# Nanobody mutants against a bacterial DUF192 domain-containing protein

Target sequence: MVLEPEGAPPVEVRVEVADTPAARQRGLMFRRHMPRDAGMLFIFPRAEPRSFWMRNTFLALDILFIGADRRVVGVVEHASPLTDDSRAVEADSQYVLEVHAGFARTHSLSTGTPVRFTGLPEE

Starting nanobody (both chains are numbered sequentially): QVQLVESGGGLVQAGGSLRLSCAASGITGRIFYMAWYRQDPGKQRALVARIFSSGRIIYDDSVKGRFTISRDNAKNTVHLQMNSLKPEDTAVYYCNALSVTNPDPYWGQGTQVTVSS

Structure prediction before any mutation:
């Protein structure tokens, strides 16, 4: 997938897809390694508000909430590993991207950033 | 085991009122929101109203001023007061709830609302 921040270079992320309830529940739990340019893309059947937590998750993550219009609607930076604390935004999202902590700041990713899916089915 | 049980549906004449209730049991963790959806024949489920744990409320434009969503946090119960009902409000109404411990919401089985002219 590609994110296109205003005033910064486009960013390509190689994503693993979670598009079933079981895959979304597991997420990146128990993962000890992930390439810097990799992430997990959560795909939901409807645009709704989402809540994510870091239970059993060893990686420190940034969480990007993406609307059905394929624009970022929320960013949670530096979600701490191994916590039951939840992260939520009240805006509707149909997609959620988890990447390494600091990724959003490094690449100037913020609310309103357009997103393109490459090599994935159109939704 | 999580269970959402809707009640209060039925047959009512146009201009009448119904009050829907949804009781949630077995949910672990805090509930981020509860909502009502409806499904018209041959269509996908659509949001009617949502109430967040913050107290923020969202209504679909077609029901604003006629429907009121409310919740009883002590009982994990949400209500939908439906006034000035129209025949086009006829649908199956579904309750859902999002817990902070699950990326997917829990759904009820639905309750039929039929508004006759």
């Amino acid at each position: 997938m590609v994110l296109e921040p205003e005033g910064a270079p486009p960013v390509e992320v190689r994503v693993e897809v979670a598009d079933t309830p079981a895959a979304r529940q597991r997420g990146l739990m128990f993962r000890r390694h992930m390439p810097r340019d990799a992430g997990m893309l959560f795909i939901f059947p409807r645009a709704e508000p989402r809540s994510f937590w870091m239970r059993n998750t060893f990686l420190a993550l940034d969480i990007l909430f993406i609307g059905a219009d394929r624009r970022v609607v929320g960013v949670v930076e530096h979600a701490s590993p191994l916590t039951d604390d939840s992260r939520a935004v009240e805006a509707d999202s149909q997609y959620v991207l988890e990447v390494h902590a600091g990724f959003a700041r490094t690449h100037s990713l913020s609310t309103g950033t357009p997103v393109r899916f490459t090599g994935l089915p159109e939704e | 085991q999580v269970q959402l049980v809707e009640s209060g549906g039925g047959l009512v004449q146009a201009g009448g009122s119904l009050r829907l209730s949804c009781a949630a049991s077995g949910i672990t963790g805090r509930i981020f929101y509860m909502a009502w959806y409806r499904q018209d024949p041959g269509k996908q489920r659509a949001l009617v109203a949502r109430i967040f744990s913050s107290g923020r409320i969202i209504y679909d434009d077609s029901v604003k001023g006629r429907f009121t969503i409310s919740r009883d946090n002590a009982k994990n119960t949400v209500h939908l007061q439906m006034n000035s009902l129209k025949p086009e409000d006829t649908a199956v109404y579904y309750c859902n709830a999002l817990s902070v411990t699950n990326p997917d919401p829990y759904w009820g089985q639905g309750t039929q609302v039929t508004v006759s002219s």

All structures and outcomes here are computed rather than measured, so real binding may differ.

## Ser99Asp, Val100Ile, Asp104Glu and Pro105Gly

The predicted effect of these four CDR3 mutations on binding is detrimental. Glu104 keeps aspartate's salt bridge to target Arg24, Ile100 adds target Trp53 to its contact with Ser86, and Asp99 only grazes target Ser51. Gly105 gives up proline's faint contacts, and binder Pro103 no longer rests on target Arg24. No single cause can be picked out, and the starting design remains the incumbent.

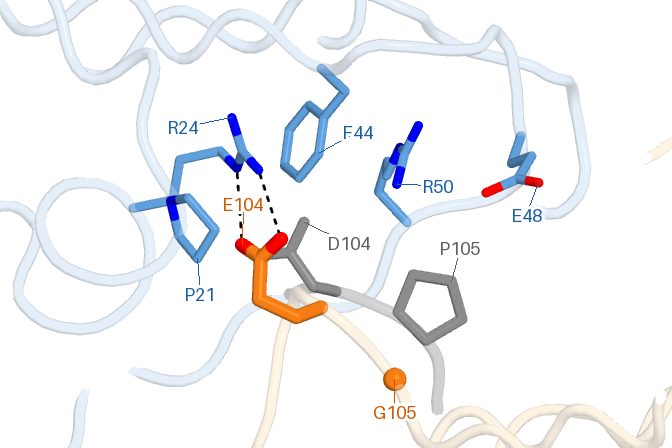
Asp104Glu and Pro105Gly near target Pro21, Arg24, Phe44, Glu48 and Arg50, with old side chains gray, new ones orange and target residues blue. Each close-up shows one of several predicted models, with close polar atoms joined by dashes; the text follows the consensus of the predictions, so the two can differ.

## Ser53Asp, Arg56Ser, Thr101Ser and Pro105Gly

This mutant, set against the incumbent, is predicted to be a stronger binder. In CDR2, Ser56 replaces a salt bridge to target Glu90 with a hydrogen bond, and Asp53 brings a like charge near that glutamate, neither an obvious benefit. In CDR3, Ser101 stays against target Trp53 and gains a backbone hydrogen bond to Gln25, while Gly105 makes no lasting contact.

Binder Phe32 and Leu98 both gain packing on target Ser51, so the loops may seat more closely. The credit cannot be divided, and all four mutations are carried forward.

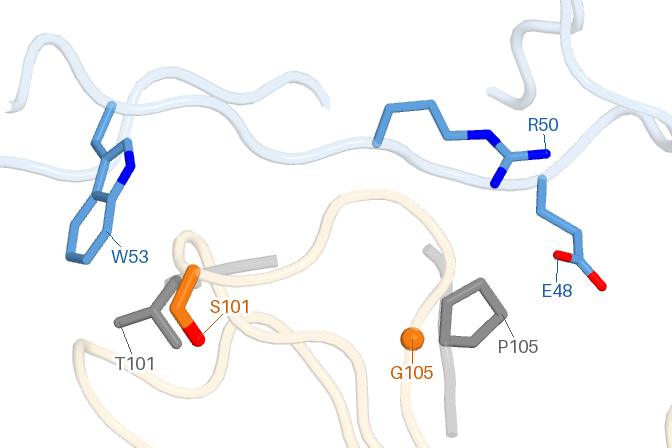
Thr101Ser and Pro105Gly with target Glu48, Arg50 and Trp53.

## Tyr33His, Phe52Tyr, Val100Asp and Asp104Thr

With these mutations, the modelled association seems to deteriorate sharply, and the mutant has no reliable placement on the target. In the incumbent, binder Tyr33 and Phe52 lie against target Pro49, Val100 touches target Phe52, Trp53 and Ser86, and Asp104 pairs with target Arg24. Putting a charge beside aromatic rings and removing a salt bridge are both plausible costs.

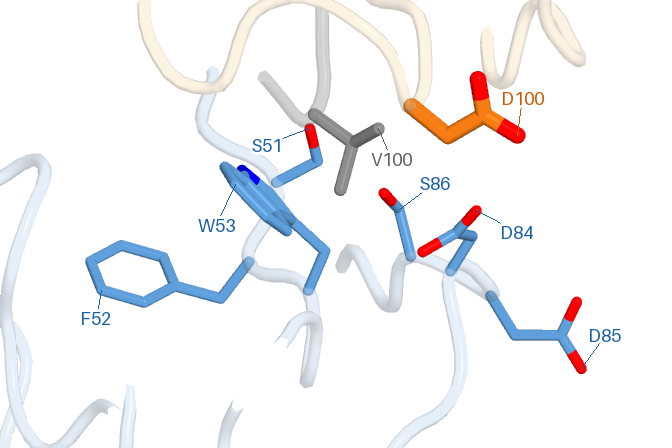
Val100Asp with target Ser51, Phe52, Trp53, Asp84, Asp85 and Ser86.

## Thr28Ile

In the Thr28Ile mutant, the binder's predicted hold on the target is stronger. This CDR1 position packs against target Trp53 both before and after. Isoleucine keeps threonine's branched shape but is larger and wholly nonpolar, which probably suits the indole ring better. The mutant becomes the incumbent.

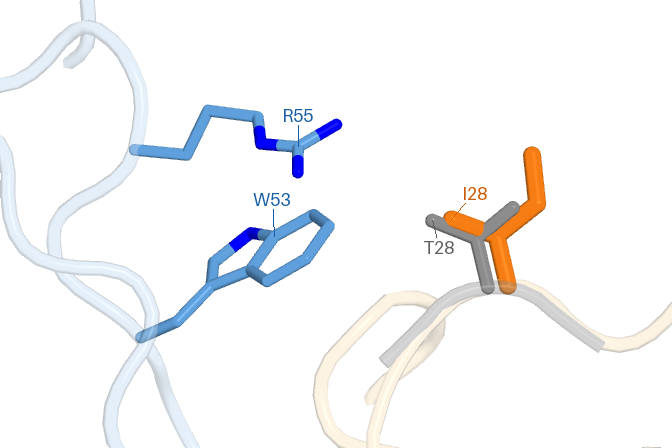
Thr28Ile with target Trp53 and Arg55.

## Leu98Phe

The computed effect of Leu98Phe on binding is strongly detrimental. Leu98, in CDR3, lies against target Arg50 and Ser51, whereas the phenylalanine mutant finds no convincing binding position. A rigid ring may be too bulky for this space, and leucine stays.

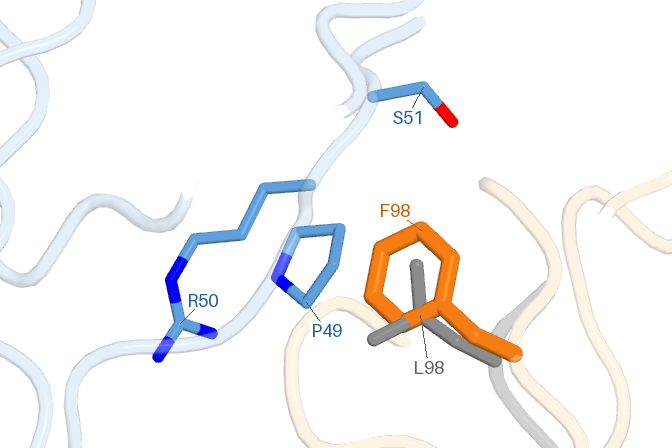
Leu98Phe with target Pro49, Arg50 and Ser51.

## Tyr33Pro, Phe52Glu, Ser101Gly and Asn102Thr

Compared with the incumbent, this mutant is expected to be a far weaker binder, and its placement is uncertain. It removes both binder rings that cover target Pro49, including Tyr33, which also hydrogen bonds to that residue's backbone. Glu52 would put an acid beside target Glu90. In CDR3, Ser101 had touched target Trp53 and Gln25, while Asn102 had only brushed Gln25. The lost rings are likely suspects, though neither loss is tested alone.

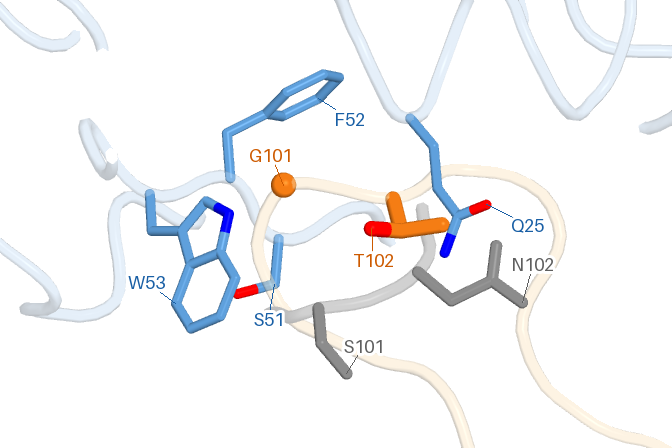
Asn102Thr and Ser101Gly, laid onto the earlier design's pose, with target Gln25, Ser51, Phe52 and Trp53.

## Val100Ile

With Val100Ile alone, the predicted association seems to deteriorate. Isoleucine packs on target Trp53 and Ser86 just as valine does, but neighboring Ser101 loses its backbone hydrogen bond to target Gln25. The extra carbon may nudge CDR3 out of place, and valine is retained.

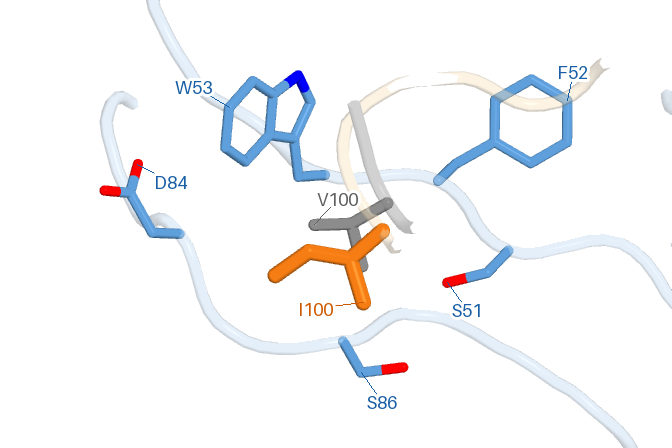
Val100Ile with target Ser51, Phe52, Trp53, Asp84 and Ser86.

## Phe52Trp

In the Phe52Trp mutant, the binder's modelled hold is much weaker. The larger CDR2 ring still lies on target Pro49 and Glu90, but binder Phe32 leaves target Arg50, Val89 and Glu90 for Ser86 and Arg87. Tryptophan appears to keep its own contacts at the price of displacing another aromatic residue, and it is not adopted.

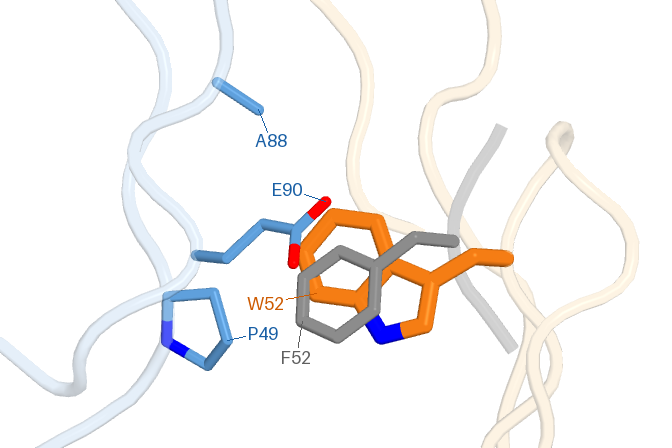
Phe52Trp with target Pro49, Ala88 and Glu90.

## Tyr33Asp, Arg50Lys, Phe52Asn and Asp104Thr

The expected effect of this combination on binding is severely detrimental, and no dependable complex emerges. Small polar residues replace the two binder rings on target Pro49, and Thr104 cannot form aspartate's salt bridge to target Arg24. Binder Lys50 keeps a positive charge but may not reproduce arginine's pairing with target Asp92. Any of these could contribute.

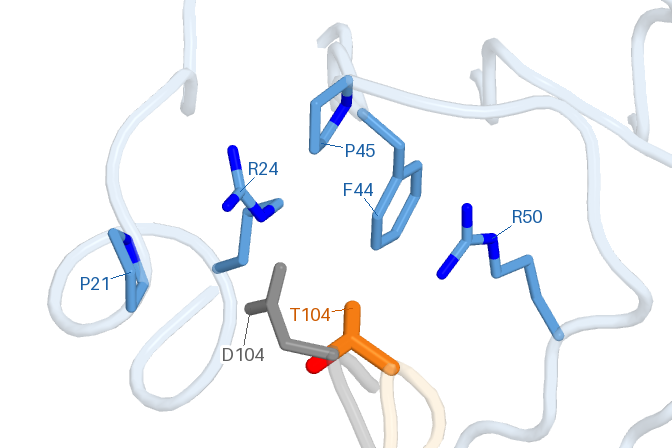
Asp104Thr, laid onto the earlier design's pose, with target Pro21, Arg24, Phe44, Pro45 and Arg50.

## Leu98Gly, Val100Thr, Ser101Val and Gly105Ser

Set against the incumbent, this CDR3 mutant is predicted to be a roughly equivalent binder. Gly98 gives up packing on target Arg50 and Ser51, and Val101 keeps target Trp53 but lacks the backbone hydrogen bond to Gln25. In exchange, Thr100 makes backbone hydrogen bonds with target Ser51 and Ser86. Binder Ser105 and Tyr33 now hydrogen bond to target Glu48, while framework Tyr37 lets go of it. New polar contacts seem to offset the losses, and the incumbent stands.

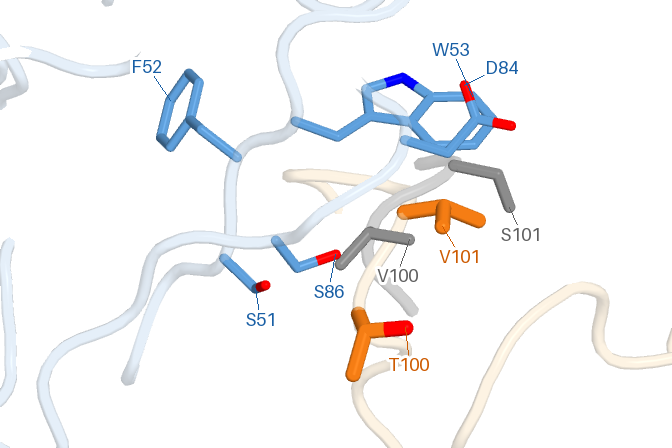
Val100Thr and Ser101Val with target Ser51, Phe52, Trp53, Asp84 and Ser86.

## Pro103Thr

With Pro103Thr, the computed association seems to deteriorate. This CDR3 proline nestles against target Arg24, Gln25, Phe44 and Phe52, with a backbone hydrogen bond to target Arg50. Threonine keeps much of that packing but hydrogen bonds to Gln25 instead. Binder Val100 and Ser101 both lose target Trp53, and Leu98 loses target Ser51. Proline, which is retained, probably holds the loop in a shape that serves its neighbors.

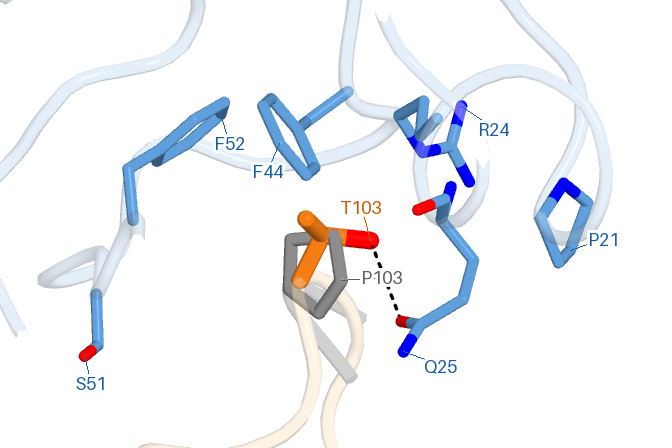
Pro103Thr with target Pro21, Arg24, Gln25, Phe44, Ser51 and Phe52.

## Ser54Glu

In the Ser54Glu mutant, the binder's expected hold is far weaker. The CDR2 serine hydrogen bonds to target Glu90, whereas glutamate hardly reaches it, and binder Asp53 is no longer close to it either. Replacing a hydrogen bond donor with a second acid likely pushes this loop away, so serine stays.

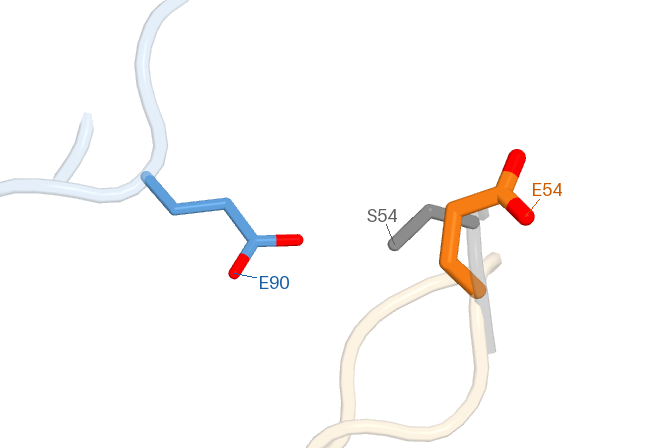
Ser54Glu with target Glu90.

## Phe32Met, Arg50Met, Ser99Gly and Val100Met

The modelled effect of these mutations on binding is highly detrimental, leaving the binder without a credible position. Flexible methionines replace the Phe32 ring, which spans target Arg50, Ser51 and Ala88 through Glu90, and the compact Val100 beside target Trp53. Binder Met50 cannot form a salt bridge with target Asp92. Ser99 had only a marginal contact with target Ser51, but the individual costs are unresolved.

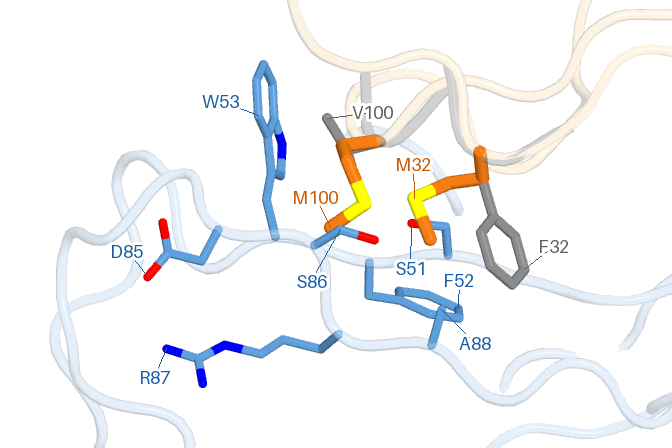
Phe32Met and Val100Met, laid onto the earlier design's pose, with target Ser51, Phe52, Trp53 and Asp85 through Ala88.

## Arg30Pro

The Arg30Pro mutant is predicted to be a stronger binder than the incumbent. This CDR1 arginine, hydrogen bonded to target Ser86 in the starting design, only skims it in the incumbent. Proline packs against Ser86, and binder Val100 gains contact with target Ser51. A compact ring that stiffens the loop may serve better than a long, mobile side chain. Pro30 is carried forward.

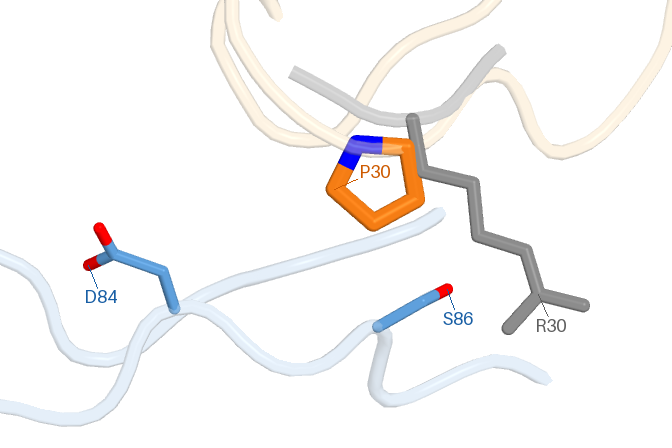
Arg30Pro with target Asp84 and Ser86.

## Leu98Trp

With Leu98Trp, the predicted association seems to deteriorate badly. Leucine fits against target Arg50 and Ser51, but the tryptophan mutant cannot be placed with confidence. Phenylalanine behaves the same way, while glycine is tolerated alongside other mutations, which suggests that position 98 has little room for bulk.

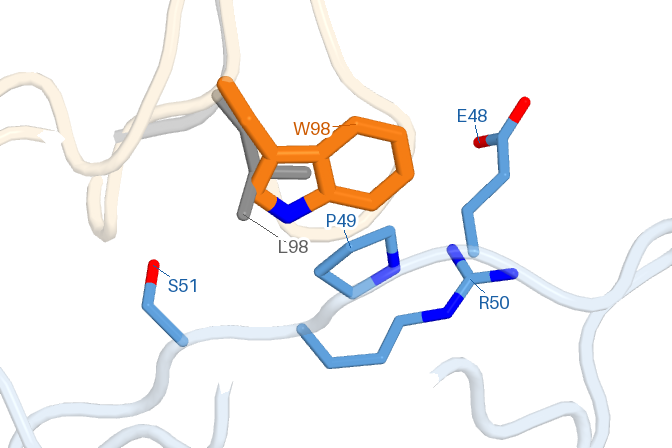
Leu98Trp with target Glu48, Pro49, Arg50 and Ser51.

## Asp104Met

In the Asp104Met mutant, the binder's computed hold is much weaker. The CDR3 aspartate touches target Pro21 and forms a salt bridge with Arg24. Methionine loses both and settles against target Phe44 and Pro45. That nonpolar contact apparently cannot replace the charge pair, and aspartate is kept.

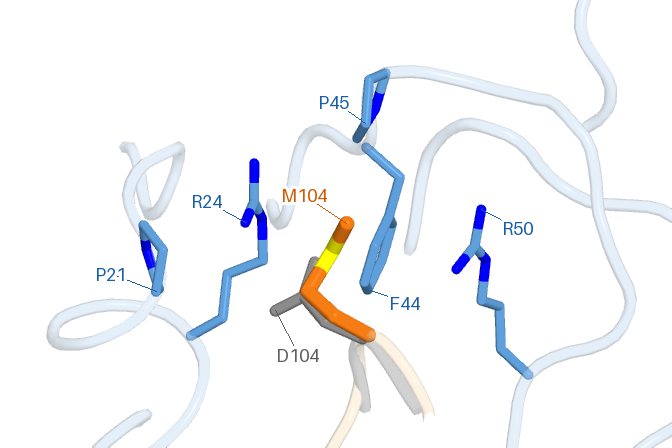
Asp104Met with target Pro21, Arg24, Phe44, Pro45 and Arg50.

## Val100Ile in the Pro30 background

The predicted effect of Val100Ile on binding is now strongly detrimental. Valine here touches target Ser51, Phe52, Trp53 and Ser86, but isoleucine keeps only the last two, and binder Phe32 loses target Pro49. The penalty exceeds the earlier one, perhaps because valine now fits more snugly.

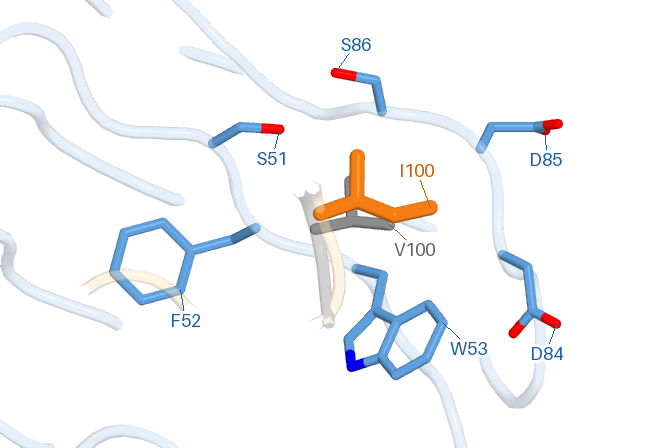
Val100Ile with target Ser51, Phe52, Trp53, Asp84, Asp85 and Ser86.

## Phe32Ser

The Phe32Ser mutant, set against the incumbent, is expected to be a far weaker binder. The CDR1 ring covers target Pro49, Ser51, Ala88, Val89 and Glu90, bridging two loop segments. Serine offers hydrogen bonds to target Ser51 and Ser86, which seem a poor substitute for such broad packing, so phenylalanine remains.

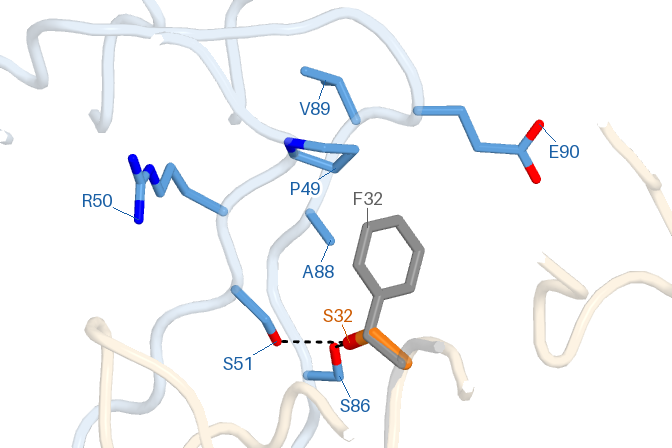
Phe32Ser with target Pro49 through Ser51, Ser86 and Ala88 through Glu90.

## What the predictions favor

The best design carries Thr28Ile, Arg30Pro, Ser53Asp, Arg56Ser, Thr101Ser and Pro105Gly. Its interface is modelled with confidence, and it is predicted to bind far better than the starting nanobody.

Final sequence: QVQLVESGGGLVQAGGSLRLSCAASGIIGPIFYMAWYRQDPGKQRALVARIFDSGSIIYDDSVKGRFTISRDNAKNTVHLQMNSLKPEDTAVYYCNALSVSNPDGYWGQGTQVTVSS

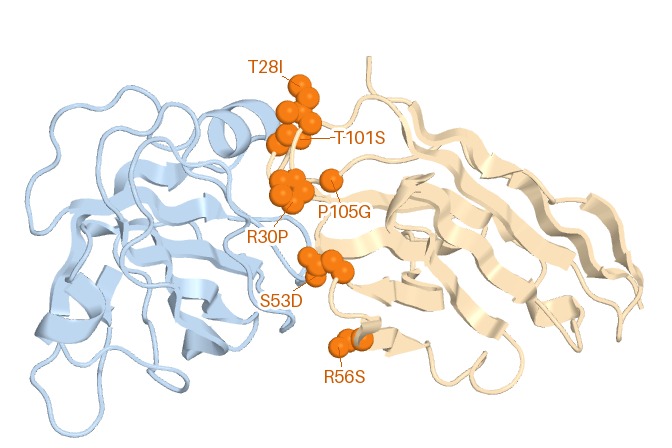
The final complex, with the target pale blue, the binder pale orange and side chains that differ from the start as orange spheres.

The predictions favor closely sized packing against the target's loops. Binder Phe32 and Phe52 supply rings around target Pro49 and Glu90, Ile28 offers a nonpolar surface to target Trp53, and Pro30 rests on target Ser86. CDR3 does well with a side chain no bulkier than leucine at 98, a valine-sized one at 100 and proline at 103.

The key polar partners are an acid at binder 104 for target Arg24 and a small hydrogen bond donor at 54 for target Glu90. Binder Tyr33 on target Pro49, Tyr37 on Glu48 and Arg50 on Asp92 also persist, though none is tested alone.

The changes to avoid are aromatic residues at binder 98, isoleucine at 100, tryptophan at 52, glutamate at 54, and the loss of the Phe32 ring, the Pro103 ring or the Asp104 charge.